# A minibinder on a hemerythrin-like domain, one replacement at a time

The target was a hemerythrin-like domain-containing protein from Pseudomonadota, and the binder was a helical miniprotein of 72 residues. Nothing here was measured in an experiment: all structures and effects on binding are computational predictions.

Target sequence: MAATDARLINWDDNLTTGVADMDEQHRILVNTLNEANLSLTDETSFEVLEQITRDLLSYALYHFETEEQLMQDSNYAEARPQEAETHLQQHRSFSAKVVEVRNQIKAGNRIPRDDLLSFLNNWLVNHILNTDKKLGAFLTSR

Starting binder sequence: MSARFRRLKRIFRSFYRKFLAIVAGDREFAAELRRLYARVASLSDEERYYRASERLFRRFFALLDRYRRKNQ

Folding the sequences together gives this model.
Amino acid sequence: MAATDARLINWDDNLTTGVADMDEQHRILVNTLNEANLSLTDETSFEVLEQITRDLLSYALYHFETEEQLMQDSNYAEARPQEAETHLQQHRSFSAKVVEVRNQIKAGNRIPRDDLLSFLNNWLVNHILNTDKKLGAFLTSR
Amino acid sequence: MSARFRRLKRIFRSFYRKFLAIVAGDREFAAELRRLYARVASLSDEERYYRASERLFRRFFALLDRYRRKNQ
């Protein structure tokens, strides 16, 4: 398997929010997603890919709890109500997608690997750049 | 133990088992992965577990990166 046959997220300073717990957890998500894209053969690797992807989604939900606690502790919704609403909506929309994917797997339906990984890559990068960094800027400006 | 702590432990254990399956064909890499996991798995304090698991995730990924380079 070629090391570059899937899209990889290159970590750079643009992804850094300035909040240590967020940045550390974002690095874990990026590294996990990159590993899912890199490490697999078609037979055994597909089963491991689905299991790692499920673990990635579970960790993402854990990560959302971290961010939502930071939002509560800082009164983000009172200070930035529109940004807070958008942030929560993105977490809920992603969580609903996780449930949908898990239901498809439980029903025995196959999820196209490249489509799932592409969705996760794009979602993660866009969420960090457009939404998490706003929370990070708020938390570090106080 | 909080529900959040129980969830984190389940997630980390599941990651560990999947990473072990990736490197299972190489005894030395598998042994190193088991040793790294054992250090985290023995922690009963949520804050220490959380911080240890984040640091060891990075070591897990570094280990997988080394494994992949060796087995290219």

The starting design laid its first and third helices against a helical face of the target. Along the first helix, the binder's Arg4, Arg7 and Leu8 gathered around the target's Tyr62 and Glu65. Further on, Ile11, Ser14, Phe15 and Lys18 covered the target's surface from Tyr59 back to Gln51, with Phe15 also reaching Thr32.

The binder's third helix followed the target from Asp21 to Leu38. It presented Tyr50 and Glu54 at one end, Phe57, Arg58 and Phe61 in the middle, and Leu64 and Arg68 at the other end.

## 1. Arginine 7 to lysine

After the replacement of arginine 7 with lysine, the binder showed a predicted gain in affinity over the starting design. Arg7 had formed a salt bridge with the target's Glu65, and Lys7 did the same. Both side chains are positively charged and suit an acidic partner, so the contacts do not explain the gain. Lys7 was carried forward in what became the best design so far.

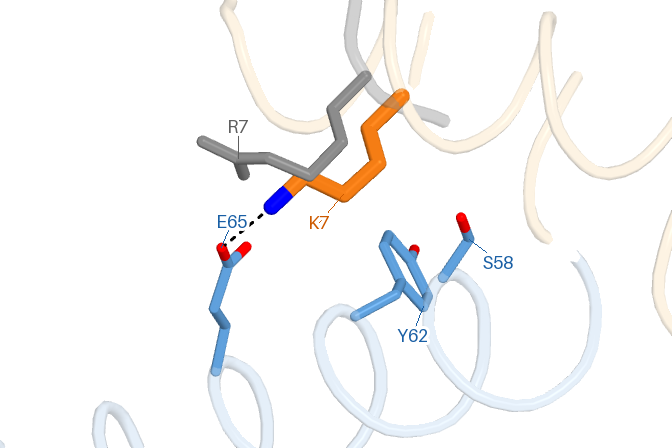
Arginine 7 to lysine, with the old side chain in gray, the new one in orange, and the target's Ser58, Tyr62 and Glu65 in blue. In every panel, a dashed line is a polar contact in that particular model; some don't hold up in repeat predictions, and the text doesn't count them.

## 2. Arginine 4 to glutamate

With arginine 4 changed to glutamate, the binder was expected to bind far less tightly than the best design so far. In the first helix, Arg4 had packed against the target's Tyr62 and Glu65, formed a salt bridge with Glu65, and hydrogen-bonded to Thr66 and the backbone of Tyr62.

The variant could not be placed reliably on the target. Glutamate cannot donate those hydrogen bonds and would bring a negative charge toward Glu65, which probably contributed to the loss. Arg4 stayed.

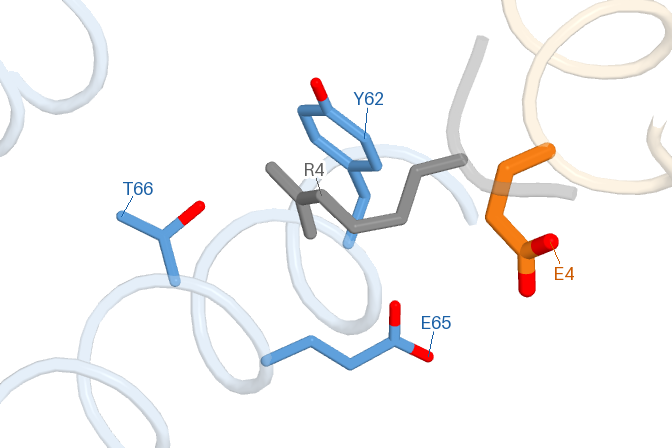
Arginine 4 to glutamate, with the target's Tyr62, Glu65 and Thr66.

## 3. Phenylalanine 15 to proline

Carrying proline in place of phenylalanine 15, the binder was predicted to bind far worse than the best design so far. Phe15 had rested against the target's Thr32, and without it no dependable binding arrangement emerged. Proline removes the broad aromatic surface and also tends to disrupt a helix, so this design alone could not separate lost packing from a disturbed backbone. Phe15 was kept.

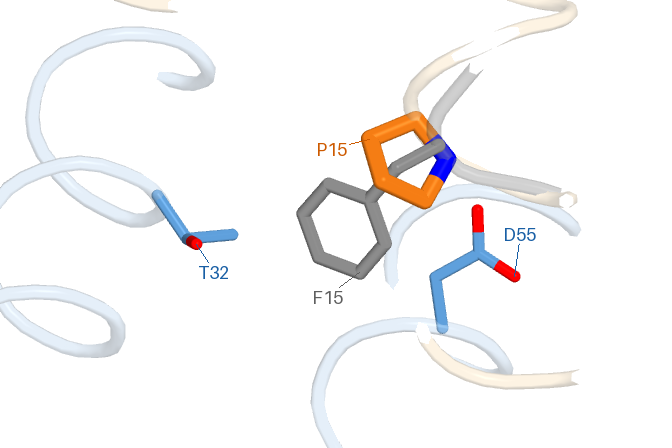
Phenylalanine 15 to proline, laid onto the earlier design's pose beside the target's Thr32 and Asp55.

## 4. Arginine 4 to asparagine

After arginine 4 was changed to asparagine, the binder lost predicted affinity relative to the best design so far. Asn4 only grazed the target's Tyr62 and Glu65, and arginine's salt bridge and hydrogen bonds were gone. Asparagine can donate hydrogen bonds, but it is neutral and was probably too short to reach these partners. The replacement was dropped.

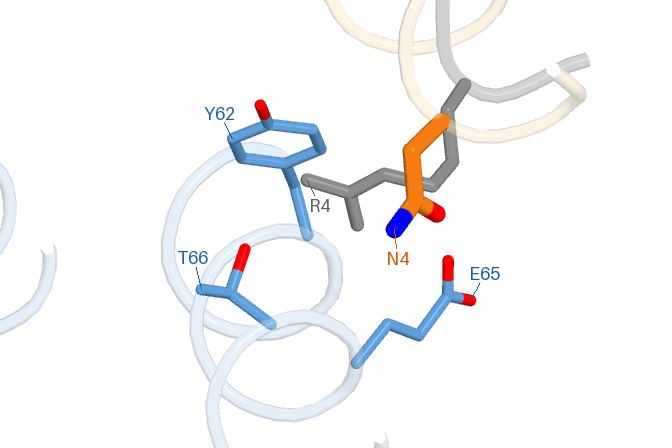
Arginine 4 to asparagine, near the target's Tyr62, Glu65 and Thr66.

## 5. Arginine 4 to leucine

With leucine replacing arginine 4, the binder was expected to bind much less tightly, and its position on the target became uncertain. Leucine could in principle mimic the nonpolar stem of arginine against the target's Tyr62, but it offers nothing polar to Glu65 or Thr66. Hydrophobic surface alone seemed insufficient here, and Arg4 remained.

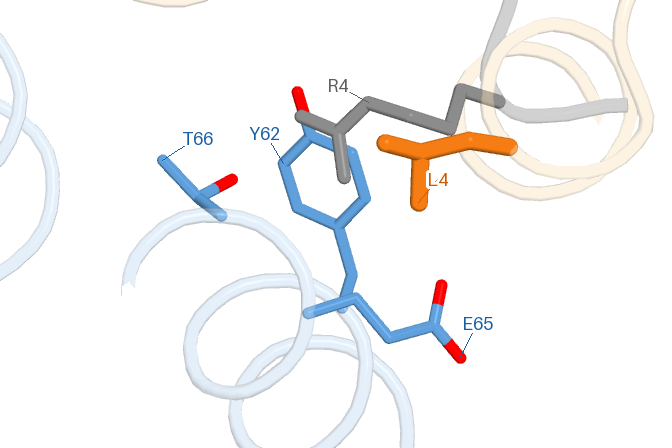
Arginine 4 to leucine, alongside the target's Tyr62, Glu65 and Thr66.

## 6. Arginine 4 to tryptophan

Carrying tryptophan instead of arginine 4, the binder was computed to bind far worse than the best design so far. There was no trustworthy model of the complex from which to read new contacts. Tryptophan is large and has a hydrogen-bond donor, but its rigid, neutral ring is presumably a poor substitute for a flexible, charged side chain beside the target's Glu65. It was not adopted.

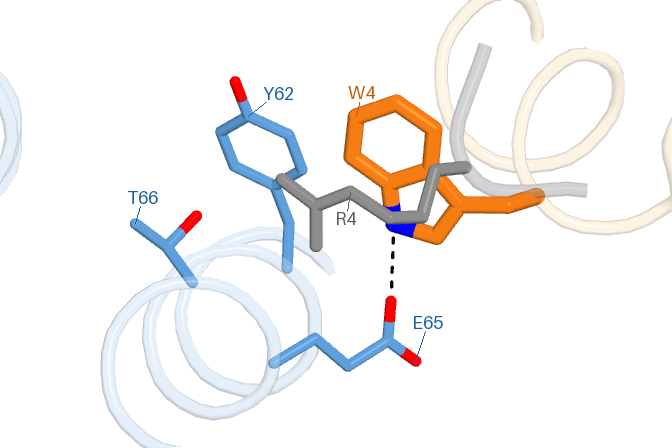
Arginine 4 to tryptophan, with the target's Tyr62, Glu65 and Thr66.

## 7. Phenylalanine 15 to asparagine

After the change of phenylalanine 15 to asparagine, the binder showed a large predicted loss in affinity. Phe15 had packed on the target's Thr32, whereas this variant found no convincing place to sit. Asparagine distorts a helix less than proline does, so the shared result suggested that losing the large nonpolar ring mattered, although neither residue favors a helix. Phe15 stayed.

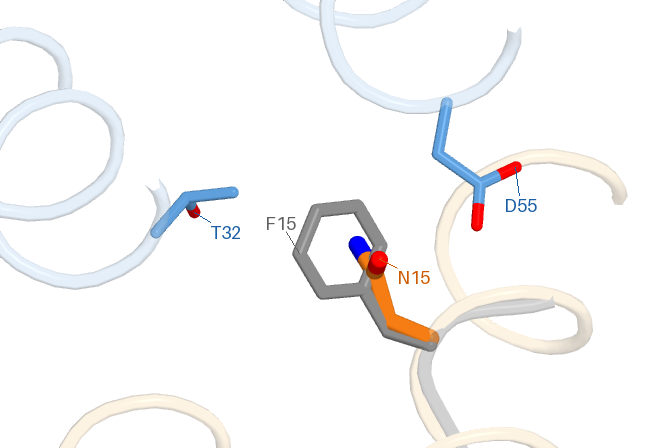
Phenylalanine 15 to asparagine, laid onto the earlier design's pose near the target's Thr32 and Asp55.

## 8. Leucine 8 to phenylalanine

With leucine 8 changed to phenylalanine, the binder was expected to bind less tightly than the best design so far. Phe8 packed against the target's Tyr62, as Leu8 had, but contacts changed elsewhere. The binder's Arg4 lost its hydrogen bond to the Tyr62 backbone, and its Tyr50 lost both packing and hydrogen bonding with the target's Asp21. A different shape at position 8 may have shifted how the helices sat. Leu8 was retained.

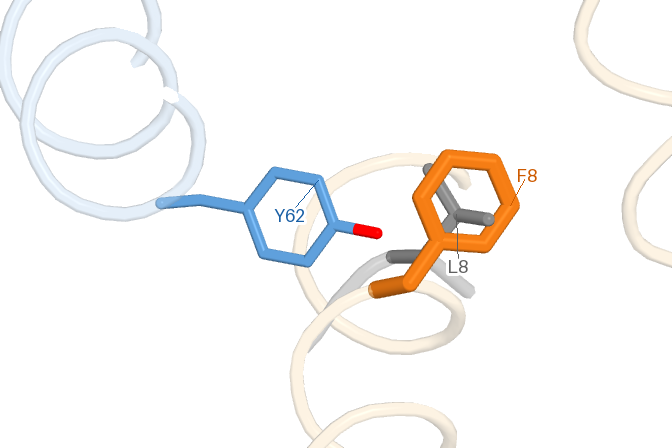
Leucine 8 to phenylalanine, beside the target's Tyr62.

## 9. Isoleucine 11 to phenylalanine

Carrying phenylalanine in place of isoleucine 11, the binder was predicted to bind far worse. Ile11, midway along the first helix's contact surface, had packed on the target's Ser58 and Tyr59. Phe11 kept Tyr59 but exchanged Ser58 for Asp55. The ring may have been too bulky for the space isoleucine filled, and a charged aspartate is an unpromising neighbor for it. Ile11 stayed.

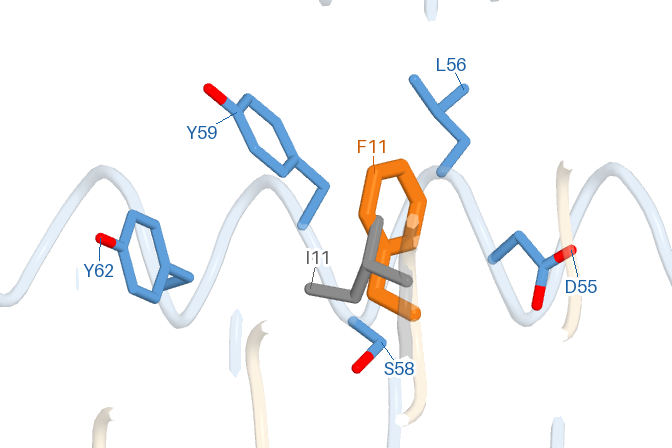
Isoleucine 11 to phenylalanine, among the target's Asp55, Leu56, Ser58, Tyr59 and Tyr62.

## 10. Glutamate 54 to tyrosine

After glutamate 54 was replaced with tyrosine, the binder showed a large predicted gain in affinity over the best design so far. Glu54, in the third helix, had made only glancing contact with the target's Glu24, Gln25 and Ile28. In the starting design, its negative charge had also lain close to those of Asp21 and Glu24.

Tyr54 packed against Glu24, Gln25 and Ile28 and hydrogen-bonded to Asp21 and Gln25. The gain plausibly combined the removal of a repelling charge with the arrival of a ring to cover the surface and a hydroxyl to engage its polar groups. Tyr54 was carried forward with Lys7.

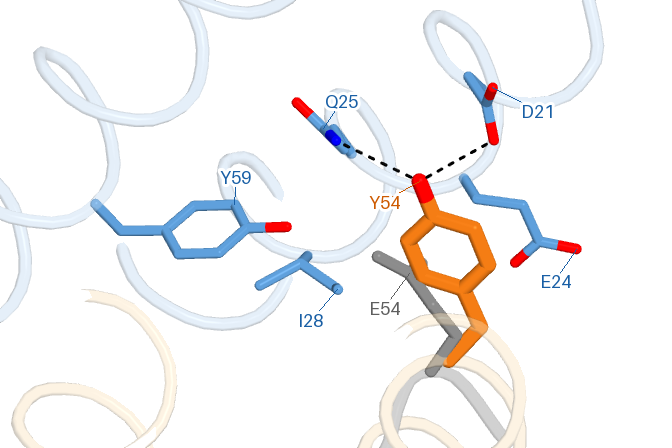
Glutamate 54 to tyrosine, with the target's Asp21, Glu24, Gln25, Ile28 and Tyr59.

## 11. Arginine 68 to glutamate

With arginine 68 changed to glutamate, the binder was expected to bind far less tightly than the best design so far. Near the end of the third helix, Arg68 had formed a salt bridge with the target's Glu35, packed on Leu38 and hydrogen-bonded to Ser39. The variant's placement was too uncertain to interpret, but reversing the charge would likely turn attraction to Glu35 into repulsion. Arg68 was kept.

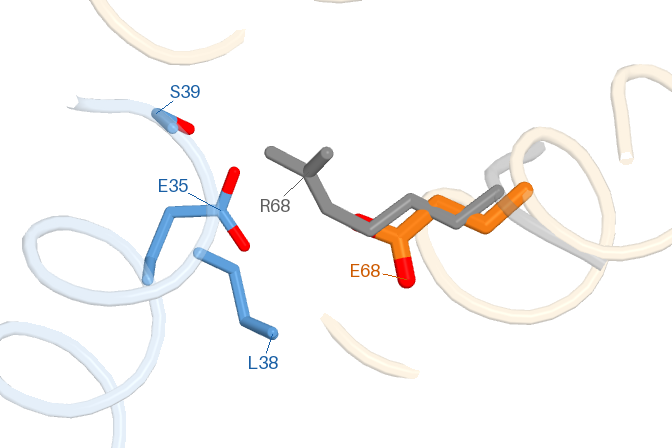
Arginine 68 to glutamate, laid onto the earlier design's pose beside the target's Glu35, Leu38 and Ser39.

## 12. Arginine 4 to tryptophan, with Tyr54 present

Carrying tryptophan in place of arginine 4, now alongside Tyr54, the binder was again computed to bind far worse than the best design so far. This time the contacts could be read. Trp4 packed on the target's Tyr62, but it lacked arginine's hydrogen bonds to Tyr62 and Thr66 and its packing and salt bridge with Glu65. This supported the inference that the site needed a charged, hydrogen-bonding tip as well as packing. Arg4 remained.

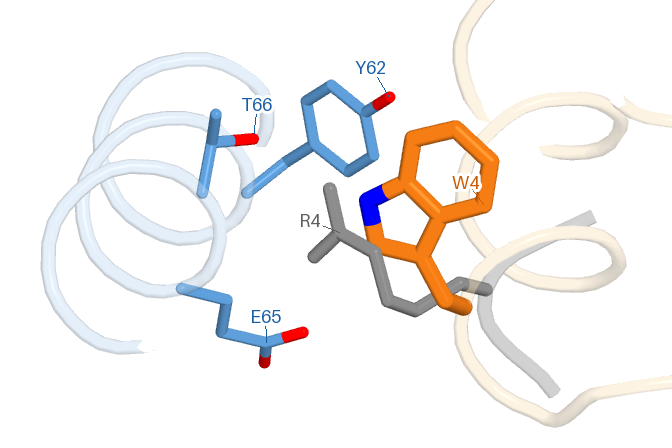
Arginine 4 to tryptophan in the Tyr54 design, with the target's Tyr62, Glu65 and Thr66.

## 13. Leucine 8 to glycine

After leucine 8 was changed to glycine, the binder lost predicted affinity. With no side chain, Gly8 hardly reached the target's Tyr62, on which leucine had packed. The binder also lost the salt bridge from Arg4 to Glu65, the packing of Lys18 on Ile52, and the hydrogen bond from Tyr50 to Asp21. Glycine leaves a gap and makes a helix more flexible, and either effect could have unsettled these contacts. Leu8 stayed.

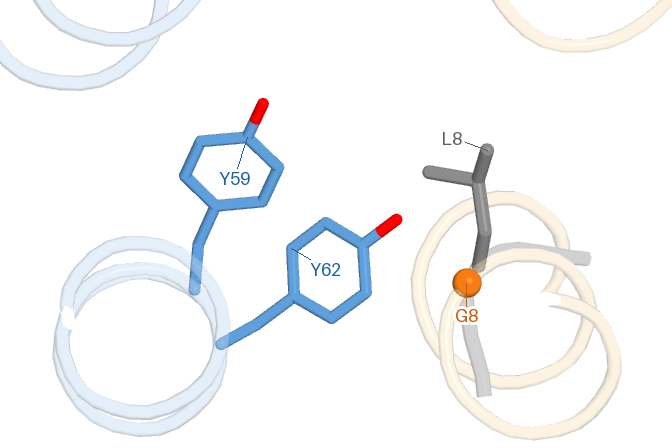
Leucine 8 to glycine, near the target's Tyr59 and Tyr62.

## 14. Lysine 18 to arginine

With lysine 18 changed to arginine, the binder was expected to bind more tightly than the best design so far. Lys18, in the first helix, had packed on the target's Gln51 and Ile52 and formed a salt bridge with Asp55. Arg18 preserved these contacts, added packing on Asp55, and made a new salt bridge with Glu35.

Arginine's broad guanidinium group can engage carboxylates in different directions, which probably suited a position between acidic residues on separate target helices. Arg18 joined Lys7 and Tyr54.

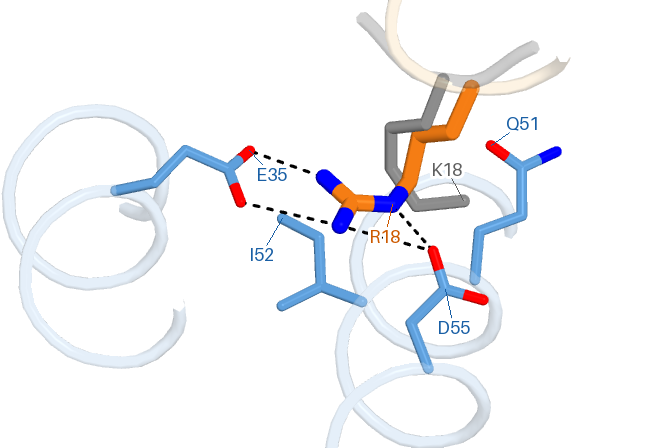
Lysine 18 to arginine, among the target's Glu35, Gln51, Ile52 and Asp55.

## 15. Leucine 8 to glutamine

Carrying glutamine instead of leucine 8, the binder was predicted to bind worse than the best design so far. Gln8 still packed against the target's Tyr62, but the binder's Arg4 lost its hydrogen bond to that residue's backbone. Phenylalanine, glycine and glutamine had each cost Arg4 a polar contact, suggesting that leucine's size and nonpolar shape helped hold its neighbor in position. Leu8 was kept.

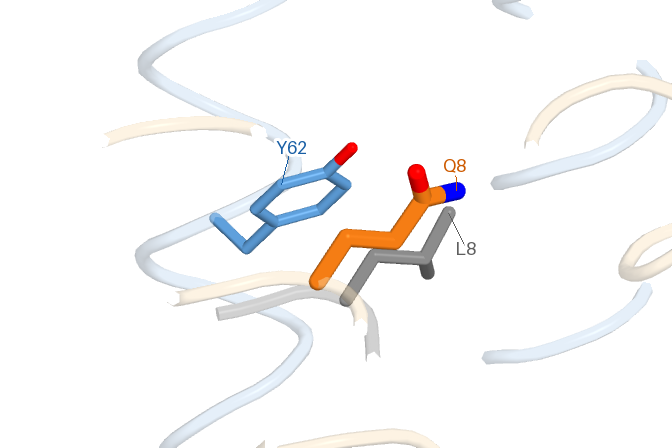
Leucine 8 to glutamine, beside the target's Tyr62.

## 16. Serine 14 to glycine

After the replacement of serine 14 with glycine, the binder's predicted affinity was about level with that of the best design so far. Ser14 had hydrogen-bonded to the target's Asp55, while Gly14 only brushed Arg54 and Asp55. Elsewhere, the binder's Phe61 gained packing on the target's Glu35. The serine's hydrogen bond may have been worth little, or the new packing may have offset its loss. The replacement was not carried forward.

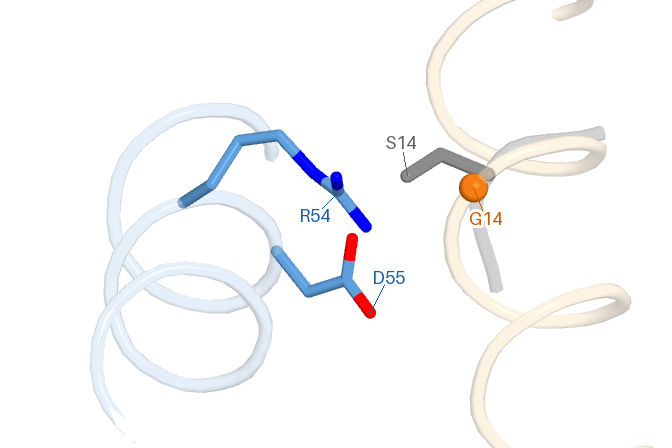
Serine 14 to glycine, near the target's Arg54 and Asp55.

## The best design overall

The best design was design 14, which combined arginine 7 to lysine, glutamate 54 to tyrosine and lysine 18 to arginine. It was predicted to bind far better than the starting design, and its interface was modelled with confidence.

Final binder sequence: MSARFRKLKRIFRSFYRRFLAIVAGDREFAAELRRLYARVASLSDEERYYRASYRLFRRFFALLDRYRRKNQ

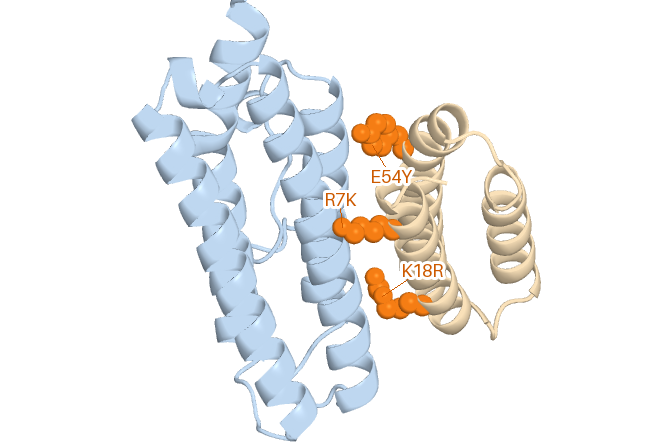
The whole final complex, with the target in pale blue, the binder in pale orange, and the side chains that differ from the start as orange spheres.

## What this target wants from a binder

The predictions favored positive side chains facing the target's acidic residues. The binder's position 4 did best with arginine, which engaged Tyr62, Glu65 and Thr66 together. Lysine was preferred at position 7, also facing Glu65, and arginine at position 18, between Glu35 and Asp55. Arginine was also favored over glutamate at position 68, although in the final model it contacted Leu38 and Ser39 without its earlier salt bridge.

For packing, the predictions favored the binder's Leu8 against Tyr62, Ile11 against Ser58, Tyr59 and Tyr62, and Phe15 against Thr32, Asp55 and Tyr59. The largest predicted gain came from tyrosine at position 54, which offered both a ring and a hydroxyl to the target's patch from Asp21 to Ile28. The binder's Tyr50, Arg51, Phe57, Arg58, Phe61 and Leu64 completed the interface but were never varied, while Ser14 appeared dispensable.

The predictions argued against glutamate at binder positions 4, 54 and 68, the neutral substitutes tried at position 4, and proline or asparagine at position 15. They also disfavored a bulkier ring at position 8 or 11, and glycine or glutamine at position 8.